Biochemist: The target is a ferritin-like domain-containing protein from Rhodobacterales, with this sequence: MATTVGTENTAEKLIENCILLEHDAIAAYDTVIERLDSAEYKAQVSAFRDDHHAHLDALRTLAEAHGVTPPTEGDMKQMLTTGKVKLADMMGDDASILRAMSTNESDTVSAYQHASENASLPAEMAGMVETALADEKRHKAWMESHSTAD

The starting minibinder has 64 residues: MTKDEAIEIIAKYFNYKARMEYEGKADDEEVRKDIEYKEKESRKLAKEYGLEKGFDELDEEQNQ

The predicted pose of the binder on its target:
Amino acid sequence: MATTVGTENTAEKLIENCILLEHDAIAAYDTVIERLDSAEYKAQVSAFRDDHHAHLDALRTLAEAHGVTPPTEGDMKQMLTTGKVKLADMMGDDASILRAMSTNESDTVSAYQHASENASLPAEMAGMVETALADEKRHKAWMESHSTAD
Amino acid sequence: MTKDEAIEIIAKYFNYKARMEYEGKADDEEVRKDIEYKEKESRKLAKEYGLEKGFDELDEEQNQ
Repeated sequence: MATTVGTENTAEKLIENCILLEHDAIAAYDTVIERLDSAEYKAQVSAFRDDHHAHLDALRTLAEAHGVTPPTEGDMKQMLTTGKVKLADMMGDDASILRAMSTNESDTVSAYQHASENASLPAEMAGMVETALADEKRHKAWMESHSTAD
Repeated sequence: MTKDEAIEIIAKYFNYKARMEYEGKADDEEVRKDIEYKEKESRKLAKEYGLEKGFDELDEEQNQ
């Protein structure tokens, strides 16, 4: 069963859980960047991590507008997202790390897809959700294309 | 079963254990038994797929 983030019944919970999701994603990105061998891949993945920081900034603005105190760190899902990366690193190549990370990105895609379809989605959040969904699909596609060993 | 599937199962075990401990449920007898069962199965997978070093690293980090 994939993430239930994006299916919340209130705008406030949706915003809060998306913030937690972004913190968990950034933690996984930090681990990926640390474990990758390729400088080119580190640079590309760092650019993807910057997209997550931009999502987080947008979500913080939405939280303020909705009277939500934004979480300042992620939740226990970090153990899953970073754990997959650390285990994949044991395979000895960057492709395995990126393949594990692509499964993390699949969950993020699902979350923003759910958010885009959520009746509780505030109108002012729709733009950032559309952008985030496109970003996550792009991140996932890049990781998948580089996750097959040559 | 693929190596990628084994990695996901093992990572889910560590996530489950961490969540139960954070929520204060790890002292419940049924939860404790479930954690022990999942640990045994996850170590078996780690051994089968050459992931023991990664398993031990995660185990050590979680028990800090």

What is the site like?

Structural biologist: It is largely helical. The target's Met76, Met79, Leu80, Leu87, Met90 and Met91 form a hydrophobic surface, bordered by its basic Arg35, Lys84, Lys86 and Arg99. The binder faces it with helices 1 and 3. All structures and effects on binding here are computed, not measured.

Biochemist: What happens when binder Glu8 goes to His and Glu57 to Arg?

Structural biologist: The mutant ranks lower, so the starting design remains our template. Glu8 lies against target Lys84, and Glu57 forms a salt bridge with target Arg35. Arg57 might repel that arginine, but the mutant has no reliable placement.

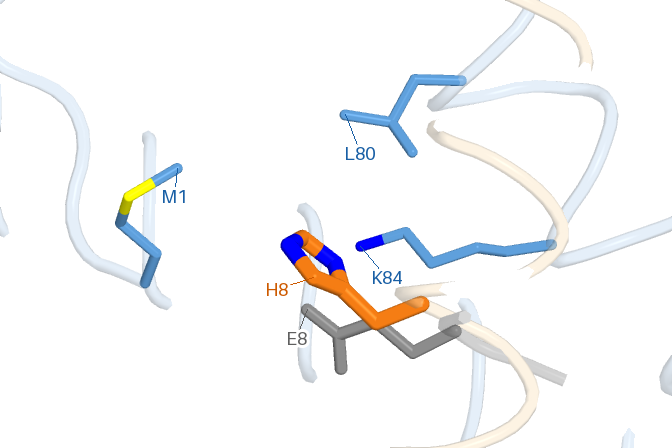
Binder Glu8 to His near target Leu80 and Lys84, with the old side chain gray, the new orange and target residues blue. Throughout, dashed lines are the polar contacts of just the one model drawn; the text follows the consensus of the predictions, so the two can differ.

Biochemist: And Tyr49 to Phe with Gln62 to Leu?

Structural biologist: It ranks about level, and the template stays. Either ring at 49 only grazes target Met91. Leu62 makes less contact with target Met79 than glutamine does, while binder Phe14 gains packing there, perhaps compensating.

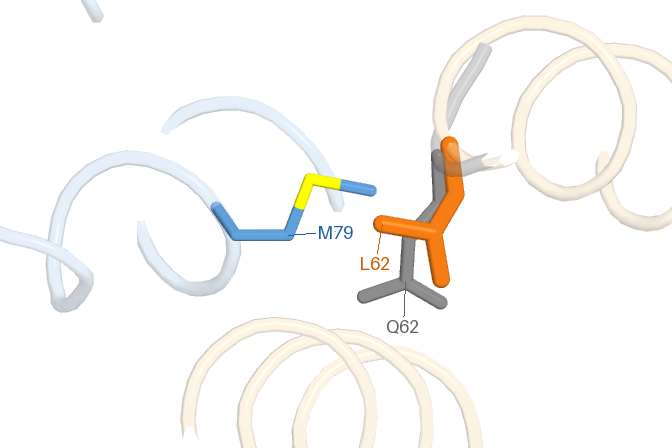
Binder Gln62 to Leu beside target Met79.

Biochemist: What about Lys3 to Ile, Glu8 to Asp, Asn15 to Asp and Tyr49 to Phe?

Structural biologist: Predicted binding is essentially unchanged, and none is kept. Positions 3 and 15 still meet target Met91 and Leu80, respectively. The shorter Asp8 scarcely reaches target Lys84, and Phe49 has no lasting contact.

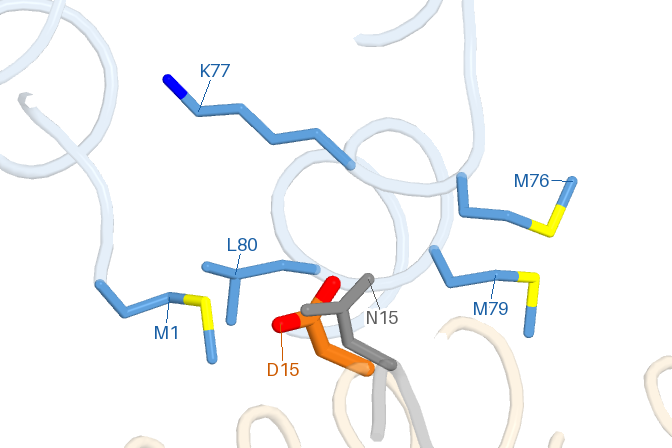
Binder Asn15 to Asp near target Met76, Lys77 and Leu80.

Biochemist: Glu8 to Gln with Arg19 to Gln?

Structural biologist: This ranks far higher and becomes the template. On helix 1, Gln8 stays against target Lys84 and adds a hydrogen bond to target Thr103. Gln19 settles onto target Met76, which arginine only brushes. Neutral amides may suit these spots better, though neither mutation is seen alone.

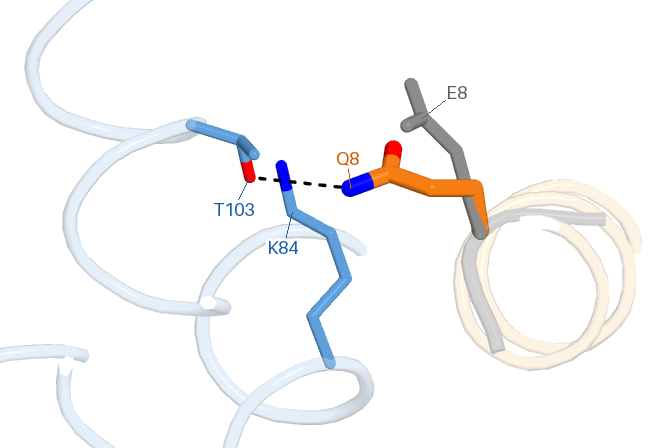
Binder Glu8 to Gln with target Lys84 and Thr103.

Biochemist: Ile7 to Met with Glu57 to Arg?

Structural biologist: The pair is predicted to impair binding greatly and is dropped. Ile7 nestles among target Lys84, Leu87 and Ala88, where flexible methionine may fit less well, and Glu57's charge is again reversed opposite target Arg35. The new contacts are uncertain.

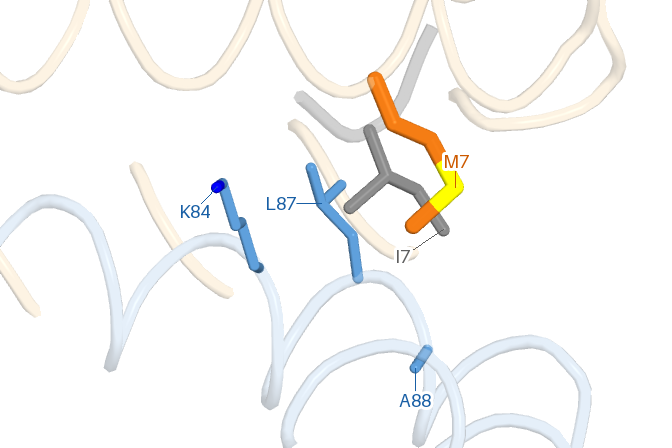
Binder Ile7 to Met among target Lys84, Leu87 and Ala88.

Biochemist: How about Ile10 to Ala, Ala11 to Leu, Gln19 to Thr and Tyr22 to Leu?

Structural biologist: It ranks far lower, with no dependable bound structure. In the template, which stays, Ile10 touches target Leu87, Ala11 meets target Leu80 and Lys84, and the other two cover target Met76. Ala10 could leave a gap and Leu11 could crowd the interface.

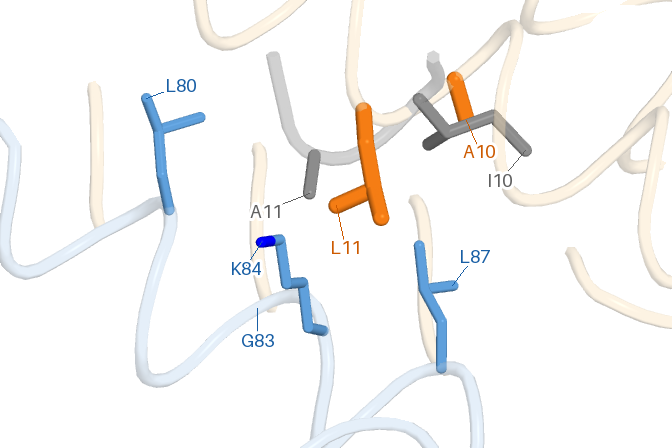
Binder Ala11 to Leu and Ile10 to Ala near target Leu80, Lys84 and Leu87.

Biochemist: Ile7 to Val, Gln8 to Asp, Asn15 to Gln and Leu51 to Tyr?

Structural biologist: This set ranks much lower and is discarded. Val7 loses target Ala88, and Tyr51 loses target Met90. Gln15 lacks asparagine's hydrogen bond to the backbone of target Met76. Asp8 trades the bond to target Thr103 for a salt bridge with target Lys84, which apparently cannot offset the losses.

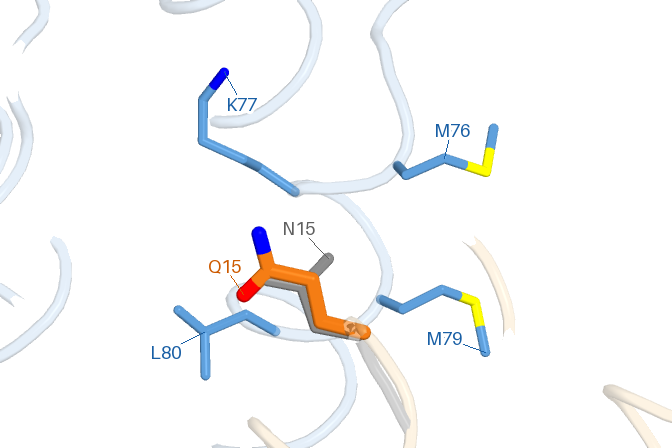
Binder Asn15 to Gln near target Met76 and Leu80.

Biochemist: Phe14 to Trp with Tyr49 to Phe?

Structural biologist: Predicted binding is severely impaired, so the template holds. The original rings only skim target Met79 and Met91, respectively. Phe49 appears in mutants that rank level, which suggests tryptophan's bulk is the problem, but no trustworthy arrangement confirms it.

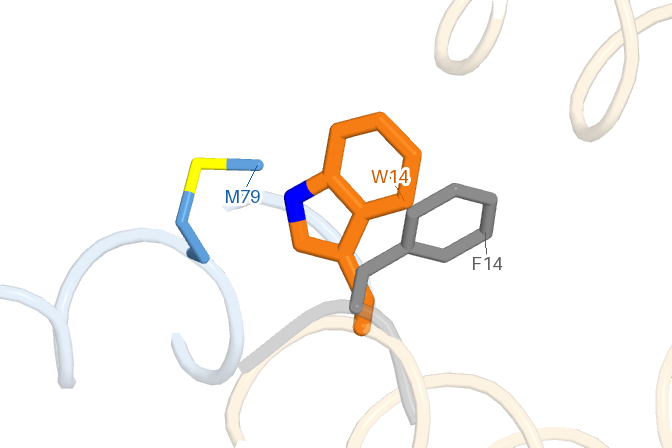
Binder Phe14 to Trp, overlaid on the template's pose, beside target Met79.

Biochemist: Asn15 to Gln with Gln62 to Leu?

Structural biologist: The mutant ranks higher, and both mutations carry forward. Gln15 gives up the backbone bond to target Met76 but reaches target Lys77 as well as Leu80. Leu62 leaves target Met79, and binder Phe14 packs there instead. Gln8 loses its bond to target Thr103, so added packing may outweigh the lost hydrogen bonds.

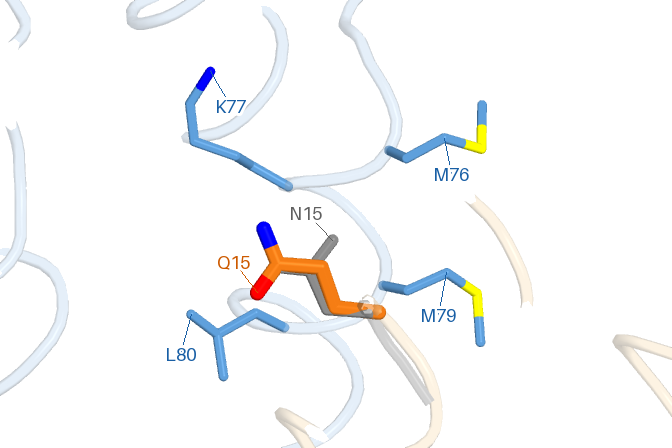
Binder Asn15 to Gln near target Met76, Lys77 and Leu80.

Biochemist: Lys3 to His, Ile7 to Leu, Lys12 to Ile and Gly54 to Ile?

Structural biologist: Together they rank far lower and are set aside. In the template, Lys3 rests on target Met91, Lys12 on target Leu80, and Gly54 lies near target Leu87 and Met90. Enlarging that glycine or reshaping Ile7 could disturb packing around target Leu87, though the mutant's position is unresolved.

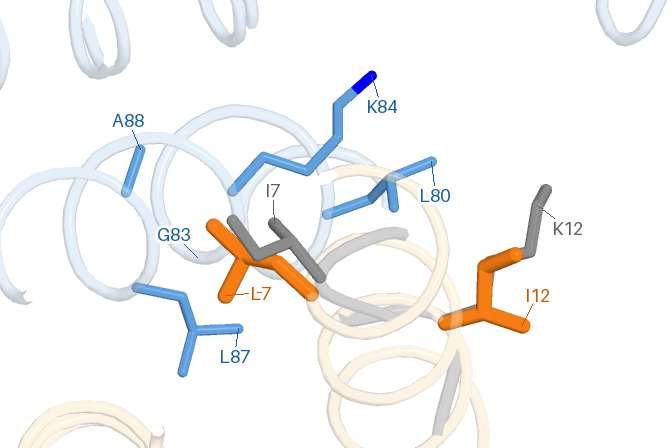
Binder Ile7 to Leu and Lys12 to Ile, overlaid on the template's pose, near target Leu80, Lys84 and Leu87.

Biochemist: Ala11 to Lys with Glu61 to Arg?

Structural biologist: These are predicted to impair binding sharply, and neither stays. No clear complex emerges, but repulsion is plausible: a long, positive side chain replaces alanine beside target Lys84, and another replaces the acid paired with target Lys86.

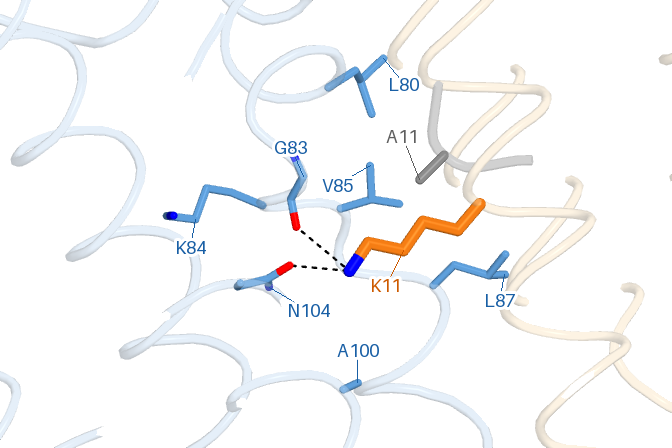
Binder Ala11 to Lys near target Leu80, Gly83 and Lys84.

Biochemist: Tyr22 to His with Glu60 to Arg?

Structural biologist: That is predicted to improve binding, giving a new template. Histidine's ring lies on target Met76 as tyrosine's does, and neither residue at 60 steadily touches the target. The contacts don't explain the gain.

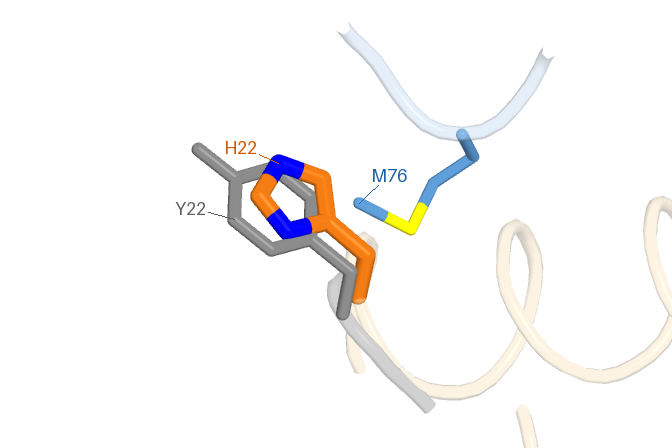
Binder Tyr22 to His beside target Met76.

Biochemist: Asp4 to Thr with Gln19 to Ala?

Structural biologist: It ranks far lower and isn't retained. Threonine cannot replace Asp4's salt bridge to target Arg99, and alanine offers target Met76 less surface than Gln19. Either could matter, and the mutant cannot be placed confidently.

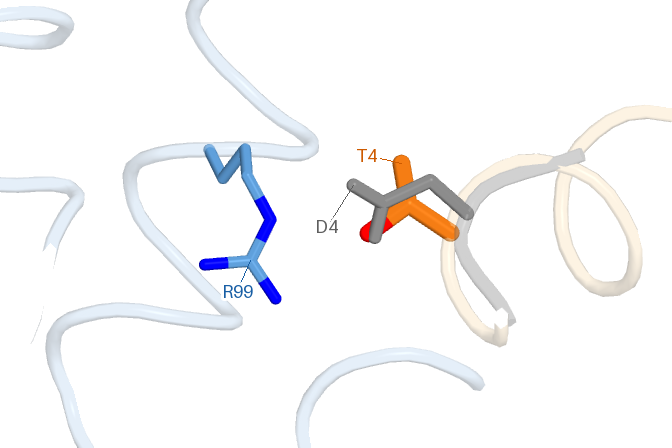
Binder Asp4 to Thr, overlaid on the template's pose, beside target Arg99.

Biochemist: Gln19 to Tyr with Glu57 to Trp?

Structural biologist: The ranking is much lower, leaving the template unchanged. Trp57 removes the charge partner of target Arg35, and Tyr19 may be too bulky at target Met76. Without a reliable structure, both explanations are tentative.

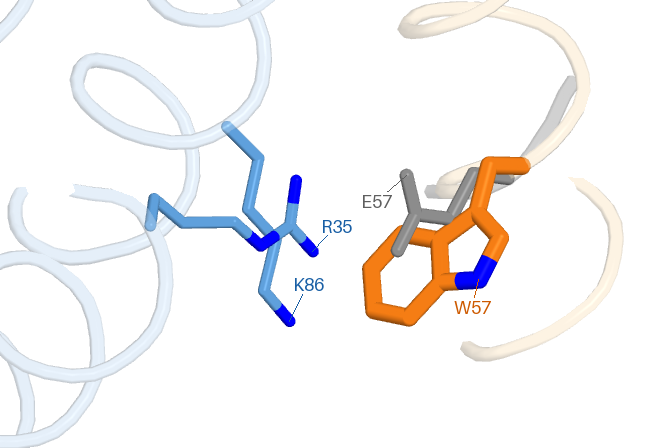
Binder Glu57 to Trp, overlaid on the template's pose, near target Arg35 and Lys86.

Biochemist: Gln15 to Tyr, Arg32 to Lys, Lys53 to Glu and Glu61 to Asp?

Structural biologist: This mutant ranks higher, and all four enter the template. Tyr15 keeps target Lys77 and Leu80 and adds target Met76. Glu53 still meets target Met90, Asp61 preserves the salt bridge to target Lys86, and position 32 stays out of contact. The broad ring plausibly helps, but its effect isn't isolated.

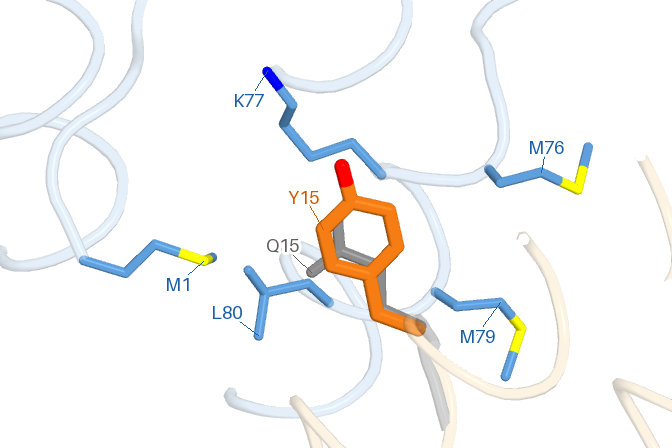
Binder Gln15 to Tyr near target Met76, Lys77 and Leu80.

Biochemist: Ile10 to Met with Gly50 to Leu?

Structural biologist: Binding is predicted to be greatly impaired, so both are dropped. Methionine may disturb Ile10's fit against target Leu87, and leucine may strain the loop where Gly50 just reaches target Met90. How this mutant would sit is unclear.

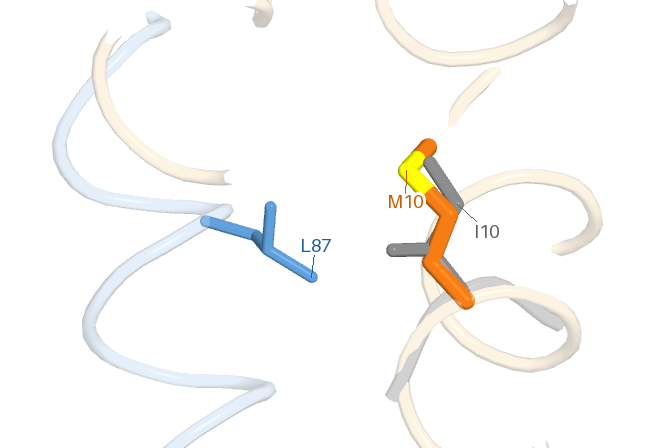
Binder Ile10 to Met, overlaid on the template's pose, beside target Leu87.

Biochemist: Which design is best overall?

Structural biologist: The one carrying Gln8, Tyr15, Gln19, His22, Lys32, Glu53, Arg60, Asp61 and Leu62. It ranks far higher than the start, with a confidently predicted interface: MTKDEAIQIIAKYFYYKAQMEHEGKADDEEVKKDIEYKEKESRKLAKEYGLEEGFDELDRDLNQ

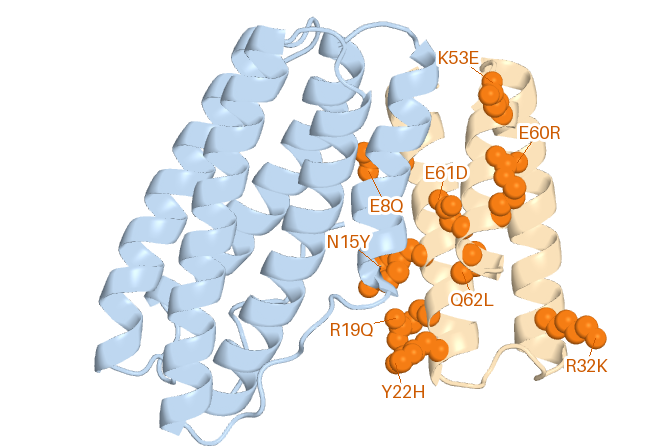
The final complex, with the target pale blue, the binder pale orange and side chains differing from the start as orange spheres.

Biochemist: So what does this target want from a binder?

Structural biologist: The predictions favor a hydrophobic center, with binder Ile7, Ile10, Leu51 and Leu58 around target Leu87, a small Ala11, and Phe14 on target Met79. They favor neutral Gln8 against target Lys84, and rings at 15 and 22 with Gln19 over target Met76. Acids at binder positions 4, 57 and 61 pair with target Arg99, Arg35 and Lys86, respectively. Because the mutations come in groups, individual preferences remain inferences, but the predictions argue against removing those acids, reshaping the central isoleucines, or adding bulk at binder positions 11, 14, 50 and 54.